The target is F-box associated domain-containing protein sdz-33 from Caenorhabditis elegans: MATVPFPILCLPDFVLQKSLKLMGVVEHLCLSILSKNIKQLIATLKGYPKCFSFKFVPFTSLTVVGERFKHFSFRFDIDESSQNANLRSYTDEGTYITLTVPGFTVKHWIEHVAYVLCRNNSIKLVLWEPNIDEVYEIVKDMRTVEVVIVSSEIQSCHLLKLFPSLRYLGVYKAPISAQILTYNLLHLEVKTKVTLNDILISNCSNFSISGNDVSDKELNFFMRSWIKGSNPRLTKFYIRNSLRVRDPYLETVLFQNIDYIETHKKIYWRTFEISRPDGTKADVMWDPLYNSYFNMTVQH

The starting binder is a nanobody, numbered sequentially along its chain: QVQLVESGGGLVQPGGSLRLSCAASGFTFSSSVMTWVRQAPGKGPEWIAVISEGGTTMRTDSTKGRFTISRDNAKNTLYLQMTSLKPEDTALYYCAKGSPWSGDYMDYRGPGTQVTVSS

The two are predicted to dock like this:
């Protein structure tokens, strides 16, 4: 086979390293499948952060979050008979790049991308309808695994058995279980229905709730409970309401029977400080115009 | 904490132009991916443009290339240049910290600025 070498592949290693540092995630991925020397150089580049993390929708897609750039999405094109997989990406104009390596399966792609692009071996799993045991076999060697449950009925205890060091969990469509709520997560993100009681029993450090209509009275009760010592591990609580029309009495309901100090007042947001009897303080911020969010951050 | 404040909306005739701004504070703006989102009356939110900390952009096909996102990291300000405006562009426009694919997407957004396109 007489091939015309790609000009960058013929460069001395020093010049090649400088050229590679000027390229982005897609270029690195493309070059890494063409040359073992380039693959090794990209994987070992110093002073060049590759990606912060990547998201894996098992057998569907892979998204790489770049250091200077955000998300590059690839879809798997899987031959069911051979299990060989190609990666497809898209540009703004709908044109796509297809990456083909003979014999590569989904597992081979995950291992390749992790080796070449991801220094910390961190992956976010987006679980649609997966065989979770099969997914575990693909990602078990990753240093950090984060999970989002989108539209599956994955058993909470099985998930937690497979990932006992889980620090981040998102629950978008499945009902949230007490096992998840009380687990020592660093981050819990919920886009499914959650009750005031679910909030009160939660043991995560960062709790994010969206797509729910948590009332001002419920937030008032939560804050009064927090002042009395509830949610002792909580450091950040964030809720985004979907309602566009709000009762003009929101402030009086929200802070009823709460001692507070208003620390910032703008037409678009207001900030308050509340305290526990032991001196622990929290900053509360919300949107008085649209009432579209509520944020509480514990100091210290 | 994270604060985002939009401005530059208003009433404009079809074919007109607007430049929206988003003043950011309470986080390291220069290290954050930023998104413009719109929500038309009675519809769900739609992301329209994303910009990385390094200035690389993506945009949705629905705007047909008429909208351009940009940032000024020295001023902690995000911009959306809108041209050839159409009545279907009428919506509340707001900026958000993060991208449509990040775990914190839509967690931090501003109150929005209204854009109304009518003849």
């Amino acid at each position: 086979m007489a091939t015309v070498p790609f000009p960058i592949l013929c460069l001395p290693d020093f010049v090649l390293q400088k050229s590679l540092k000027l390229m982005g995630v897609v270029e690195h991925l493309c070059l890494s499948i063409l040359s073992k020397n380039i693959k090794q150089l990209i994987a070992t580049l110093k002073g060049y952060p590759k990606c912060f993390s990547f998201k894996f929708v098992p057998f569907t897609s892979l998204t790489v979050v770049g250091e200077r750039f955000k998300h590059f999405s690839f879809r798997f094109d899987i031959d069911e008979s051979s299990q060989n997989a190609n990666l497809r990406s898209y540009t703004d104009e709908g044109t796509y790049i297809t990456l083909t390596v003979p014999g590569f399966t989904v597992k081979h792609w995950i291992e390749h991308v992790a080796y070449v692009l991801c220094r910390n071996n961190s992956i976010k799993l987006v679980l649609w309808e997966p065989n979770i045991d099969e997914v575990y076999e693909i990602v078990k060697d990753m240093r950090t695994v984060e999970v989002v449950i989108v539209s599956s009925e994955i058993q909470s205890c099985h998930l937690l058995k497979l990932f006992p060091s889980l620090r981040y969990l998102g629950v978008y469509k499945a009902p949230i279980s007490a096992q998840i709520l009380t687990y020592n997560l660093l981050h819990l993100e919920v886009k499914t229905k959650v009750t005031l009681n679910d909030i009160l029993i939660s043991n995560c450090s960062n709790f994010s709730i969206s797509g729910n209509d948590v009332s001002d009275k419920e937030l008032n009760f939560f804050m009064r409970s927090w002042i009395k010592g509830s949610n002792p591990r909580l450091t950040k609580f964030y809720i985004r309401n979907s309602l566009r029309v709000r009762d003009p009495y929101l402030e009086t309901v929200l802070f009823q029977n709460i001692d507070y100090i208003e620390t910032h007042k703008k037409i678009y947001w207001r900030t308050f400080e509340i305290s526990r009897p032991d001196g622990t303080k929290a900053d509360v911020m919300w949107d008085p115009l649209y009432n579209s969010y509520f944020n509480m951050t514990v100091q210290h | 904490q994270v604060q985002l404040v939009e401005s530059g909306g208003g009433l404009v005739q079809p074919g007109g132009s607007l430049r929206l701004s988003c003043a950011a504070s309470g986080f390291t703006f220069s290290s954050s991916v930023m998104t413009w989102v719109r929500q038309a009356p009675g519809k769900g939110p739609e992301w329209i443009a994303v910009i990385s900390e390094g200035g690389t952009t993506m945009r949705t096909d629905s705007t047909k290339g008429r909208f351009t996102i940009s940032r000024d990291n020295a001023k902690n300000t995000l911009y959306l240049q809108m041209t050839s405006l159409k009545p279907e562009d009428t919506a509340l426009y707001y900026c958000a910290k993060g991208s449509p694919w990040s775990g914190d997407y839509m967690d931090y957004r501003g109150p929005g600025t209204q854009v109304t396109v009518s003849s």

All structures and binding effects here are computed, and would take experiments to confirm.

## Positions 53, 56 and 100

The starting binder has no reliable pose from which to read contacts. Is the E53→S, T56→S, P100→R variant a weaker or stronger partner? Much stronger, the predictions say, and it becomes the baseline.

S56 now hydrogen-bonds to the backbone of target I33 and nestles against target I33 and V101. R100 forms a salt bridge with target E93, while S53 makes no lasting contact. The smaller serines may let the CDR2 loop settle closer, but no substitution can take sole credit.

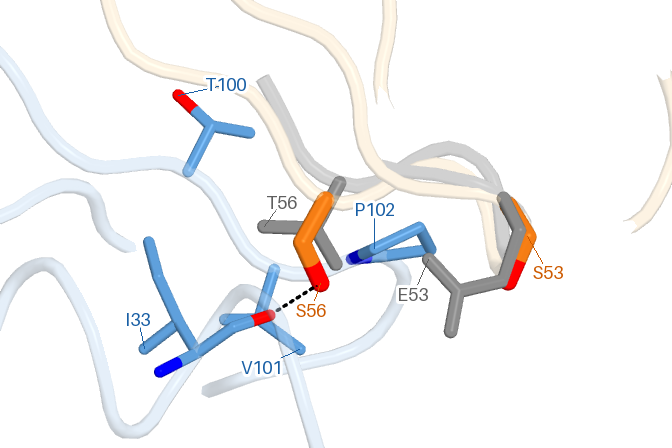
T56→S and E53→S near target I33, T100, V101 and P102, with the old binder overlaid on the new pose (old side chains gray, new orange, target blue). Throughout, dashed lines are the polar contacts of just the one model drawn; the text counts only contacts that most of the models share.

## Positions 57 and 102

Binder T57 pairs backbones with target T100, and S102 grazes target P7 and I8. Do T57→H and S102→V affect predicted binding? They don't appear to, so the baseline stays.

H57 keeps the backbone bond, which needs no particular side chain, and leans on target T100. V102 makes only glancing contacts.

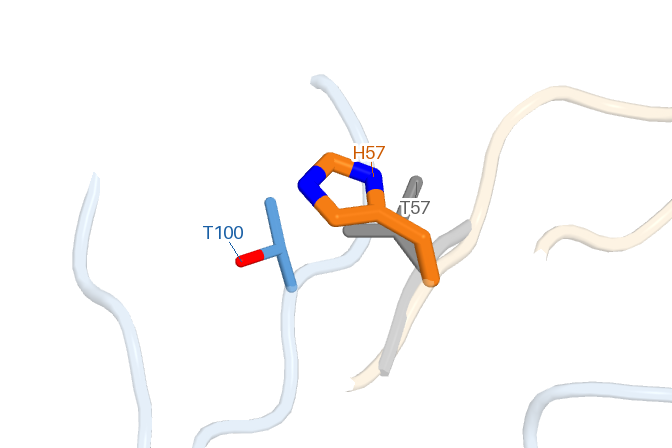
T57→H beside target T100.

## Positions 100 and 101

Next to binder R100 and its salt bridge, W101 rests on target C30 and L31. Is the R100→P, W101→S variant worse at binding than the baseline? Yes, it is predicted to be far worse, and is dropped.

No dependable pose remains. Losing the charge pair, the broad aromatic ring or both could be responsible.

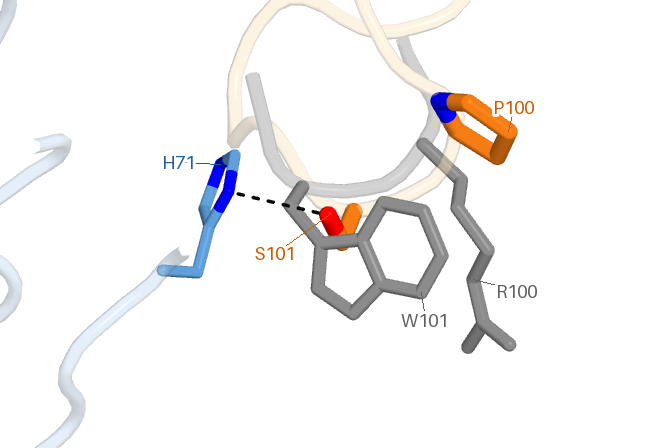
W101→S and R100→P near target H71, with the old binder overlaid on the new pose.

## Positions 99, 100 and 102

In the binder's CDR3, S99 brushes target L34, R100 pairs with target E93, and S102 skims target P7 and I8. Do S99→V, R100→P and S102→F do anything to binding at all? Yes, they slightly strengthen it in the model, making a new baseline.

The pose shifts, and F102 settles against target L16, M23 and L31. V99 still only brushes target L34, and P100 has no regular partner. Burying hydrophobic surface plausibly offsets the lost salt bridge. Since proline is tolerated here, suspicion for the previous collapse falls on W101→S.

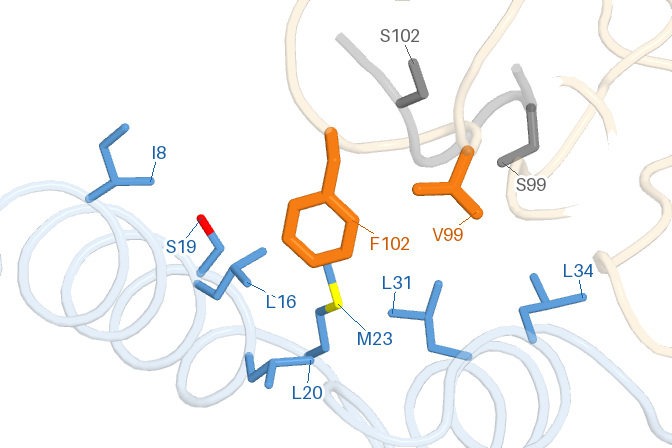
S102→F and S99→V among target L16, M23, L31 and L34.

## Positions 32, 102 and 103

Binder F102 lies against target L16, M23 and L31, while S32 and G103 have no consistent contacts. Could S32→Y, F102→L and G103→R give a tighter hold? No, the modelled hold stays similar, and the baseline stands.

Y32 meets target F6, P7 and I8, but L102 keeps only target L16, and R103 finds no partner. Gains and losses may cancel.

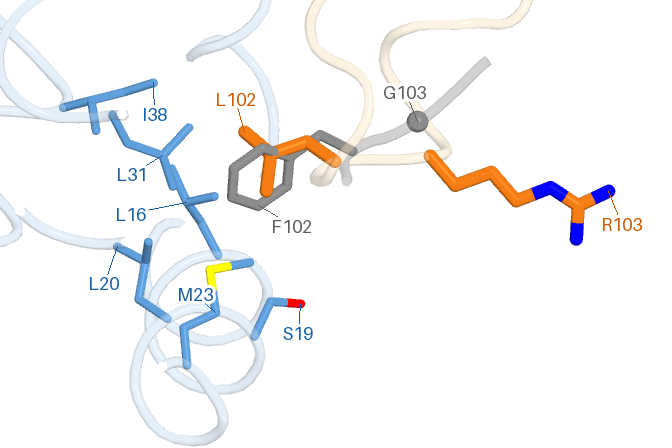
F102→L and G103→R near target L16, M23 and L31.

## Isoleucine at 33, with CDR3 substitutions

Binder V33 only just reaches target L34. Does V33→I, alongside F102→L and G103→R, leave affinity intact? Yes, predicted affinity is intact, and nothing is carried forward.

I33 sits more snugly on target L34, and R103 grazes target V15. L102 again covers less than phenylalanine does, perhaps offsetting any gain.

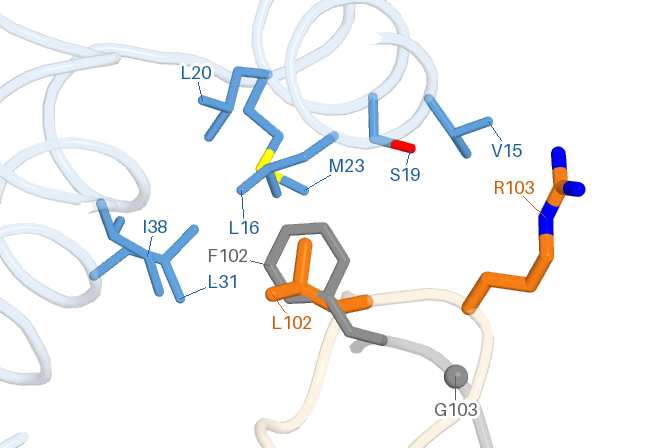
F102→L and G103→R near target V15, L16, M23 and L31.

## Leucine at 33, with CDR3 substitutions

Here V33→L replaces the same valine beside target L34, again with F102→L and G103→R. Is this variant a weaker or stronger partner? Apparently neither, going by the prediction, so the baseline is unchanged.

L33 presses on target L34, L102 touches target L16 and M23, and R103 stays unengaged. Neither larger side chain at 33 brings a net benefit in this combination.

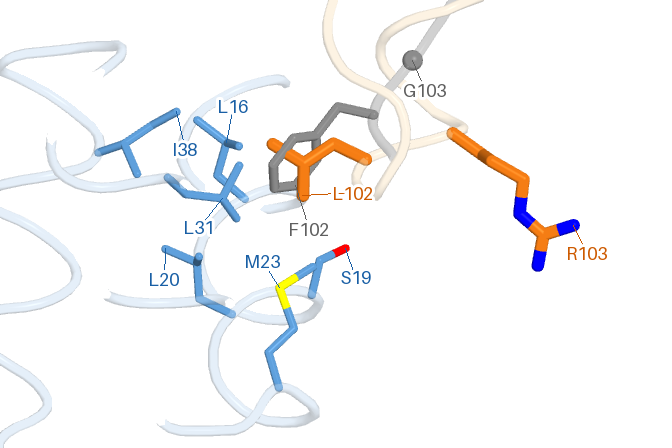
F102→L and G103→R beside target L16, S19, M23 and L31.

## Positions 102 and 103

The baseline still has F102 in the target's hydrophobic patch and G103 free of steady contact. Do F102→L and G103→P affect computed binding? They don't seem to, and the variant is set aside.

L102 contacts target L16 and L31, and P103 lies against target V15 and S19. Meanwhile, binder D61 loses its salt bridge to target R88 and hydrogen bond to target T98, possibly balancing the new packing.

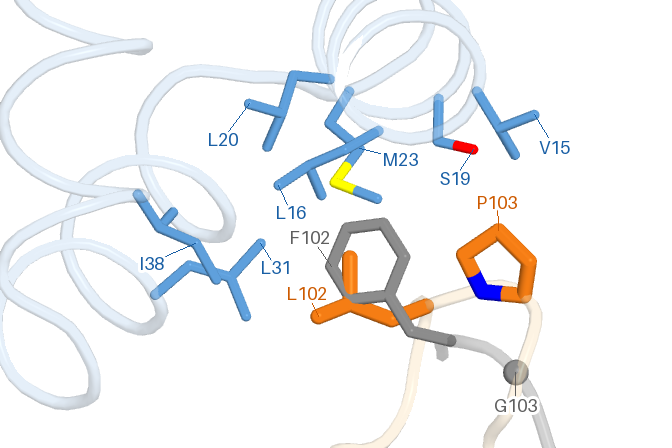
F102→L and G103→P near target V15, L16, S19 and L31.

## Positions 60, 102 and 103

In the binder's framework, T60 lightly touches target Y96. Is the variant combining T60→V with F102→L and G103→P worse at binding than the baseline? No, it is predicted to be slightly better, and all three substitutions are kept.

L102 rests on target L16 and L31, P103 skims target V15 and S19, and W101 gains contact with target M23. Only T60→V separates this variant from the previous one, so it seems to tip the balance. Yet V60 still only grazes target Y96, so its own contacts don't explain the small gain.

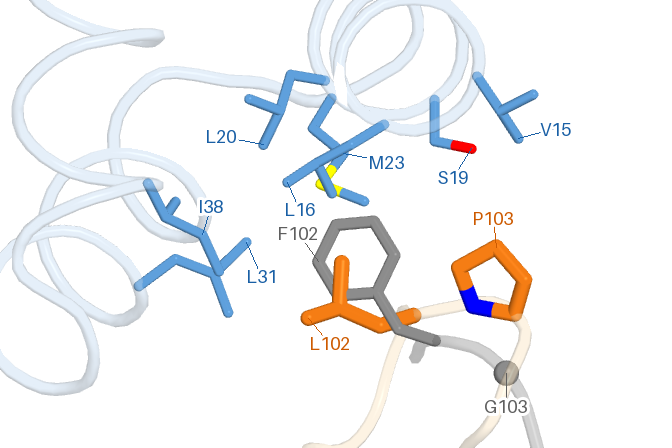
F102→L and G103→P among target V15, L16, S19, M23 and L31.

## Positions 56 and 58

Binder S56 hydrogen-bonds to target I33 and touches target V101, while M58 fits against target C30, L34 and L99. Do S56→I and M58→W do anything to binding? Yes, they greatly weaken predicted binding, and are discarded.

The binder no longer has a credible pose. Isoleucine lacks serine's hydroxyl, and tryptophan is bulkier and stiffer than methionine, so either could spoil a close fit.

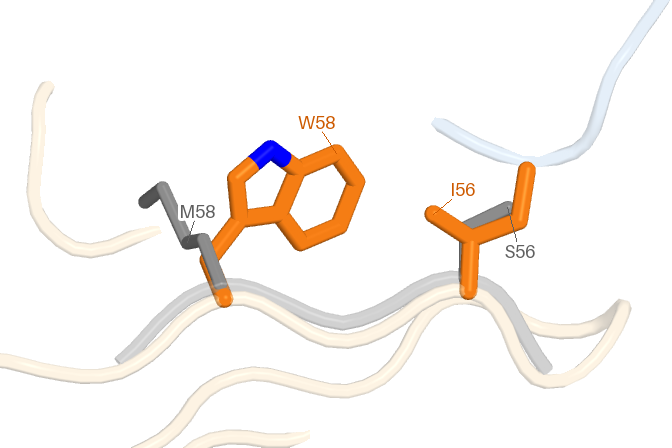
S56→I and M58→W, with the old binder overlaid on the new pose and no target residue near enough to draw.

## Position 33 alone

Binder V33 remains in marginal contact with target L34. Could V33→I by itself tighten the hold? No, the computed hold stays similar, and valine stays.

I33 does fit more closely against target L34. But binder V50, S52, M58 and V99 already surround that leucine, so there may be little left to bury.

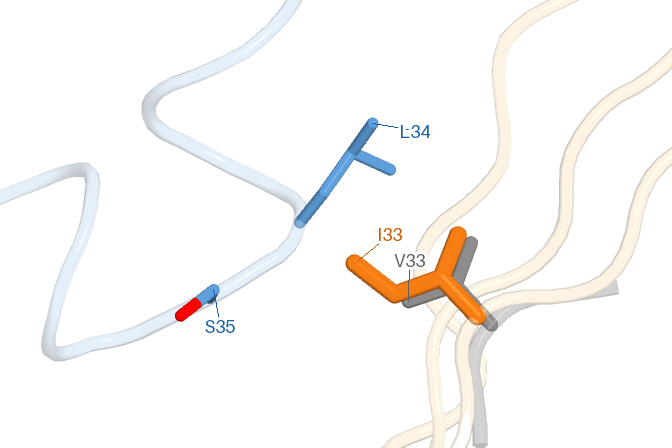
V33→I beside target L34 and S35.

## Position 103 alone

Binder P103 skims target V15 and S19. Does P103→Y leave affinity intact? No, predicted affinity drops, so proline remains.

Y103 gains a hydrogen bond to target S19, but binder V99 and L102 both lose their packing against target L31. The large ring may pry the loop away, trading hydrophobic contact for a less valuable polar one.

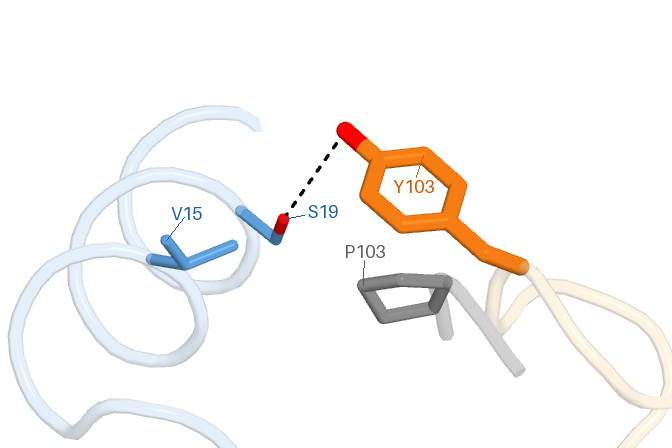
P103→Y beside target V15 and S19.

## Positions 60, 98 and 103

Binder V60 grazes target Y96, P103 grazes target V15 and S19, and G98 has no stable contact. Is the V60→T, G98→A, P103→G variant a weaker or stronger partner? Weaker, it appears from the model, and it is not kept.

T60 still brushes target Y96, while A98 and G103 make no lasting contact. The pose shifts: binder V99 loses target L31 and L34, and W101 loses target M23. Moving glycines around changes where a backbone can bend, which may reshape CDR3.

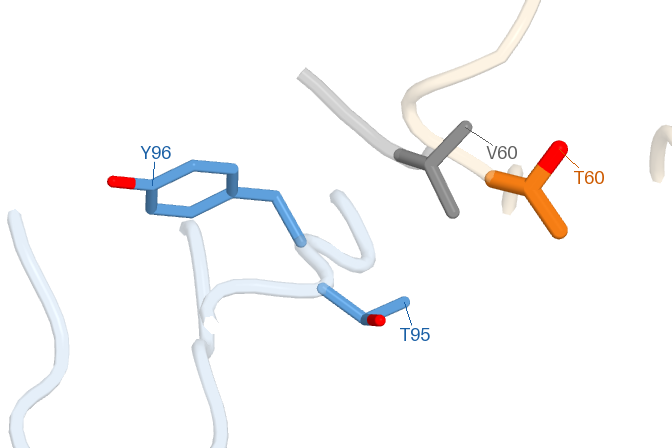
V60→T beside target T95 and Y96.

## Isoleucine at 102, with two reversions

Binder L102 sits on target L16 and L31. Does L102→I, together with V60→T and P103→G, affect predicted binding? It doesn't appear to, and the baseline holds.

I102 keeps both contacts and adds target L11, while T60 and G103 touch the target only lightly. The two reversions are tolerated here, suggesting either that G98→A hurts the previous variant or that I102 compensates in this one.

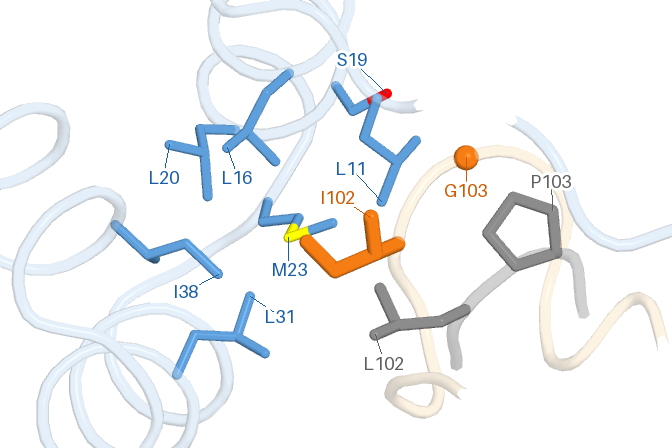
L102→I and P103→G near target L11, L16, S19 and L31.

## What the predictions favor

The best design overall carries E53→S, T56→S, T60→V, S99→V, S102→L and G103→P: QVQLVESGGGLVQPGGSLRLSCAASGFTFSSSVMTWVRQAPGKGPEWIAVISSGGSTMRVDSTKGRFTISRDNAKNTLYLQMTSLKPEDTALYYCAKGVPWLPDYMDYRGPGTQVTVSS

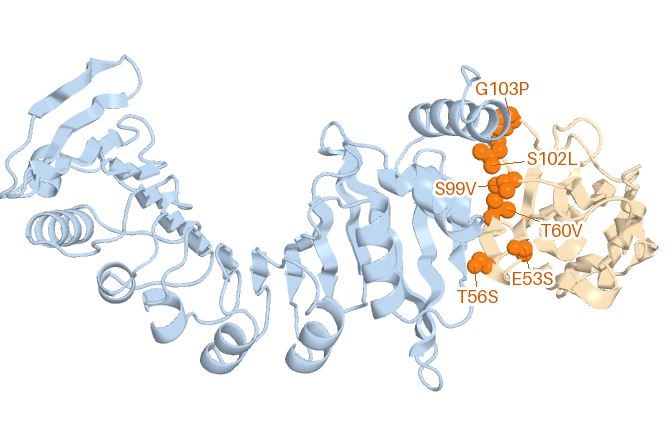
The final complex, with the target pale blue, the binder pale orange and side chains that differ from the start as orange spheres.

This design is predicted to bind far better than the start, with moderate confidence in its interface. Binder T57, R59 and D61 pair backbones with T100, T98 and Y96 on a target strand. Nearby, the predictions favor a small hydrogen-bonding serine at binder position 56 and a flexible methionine at 58, which joins V50 and S52 around target L34.

Against the target's helices, they favor a hydrophobic CDR3: valine at 99, tryptophan at 101 spanning target M23, E27, C30 and L31, and leucine, isoleucine or phenylalanine at 102. The salt bridge from binder position 100 appears dispensable, and extra bulk at 33 adds little.

The predictions argue against enlarging 56 and 58 together, placing tyrosine at 103 and, less certainly, shrinking W101 or replacing G98. An extra hydrogen bond does not look worth the loss of packing around target L31.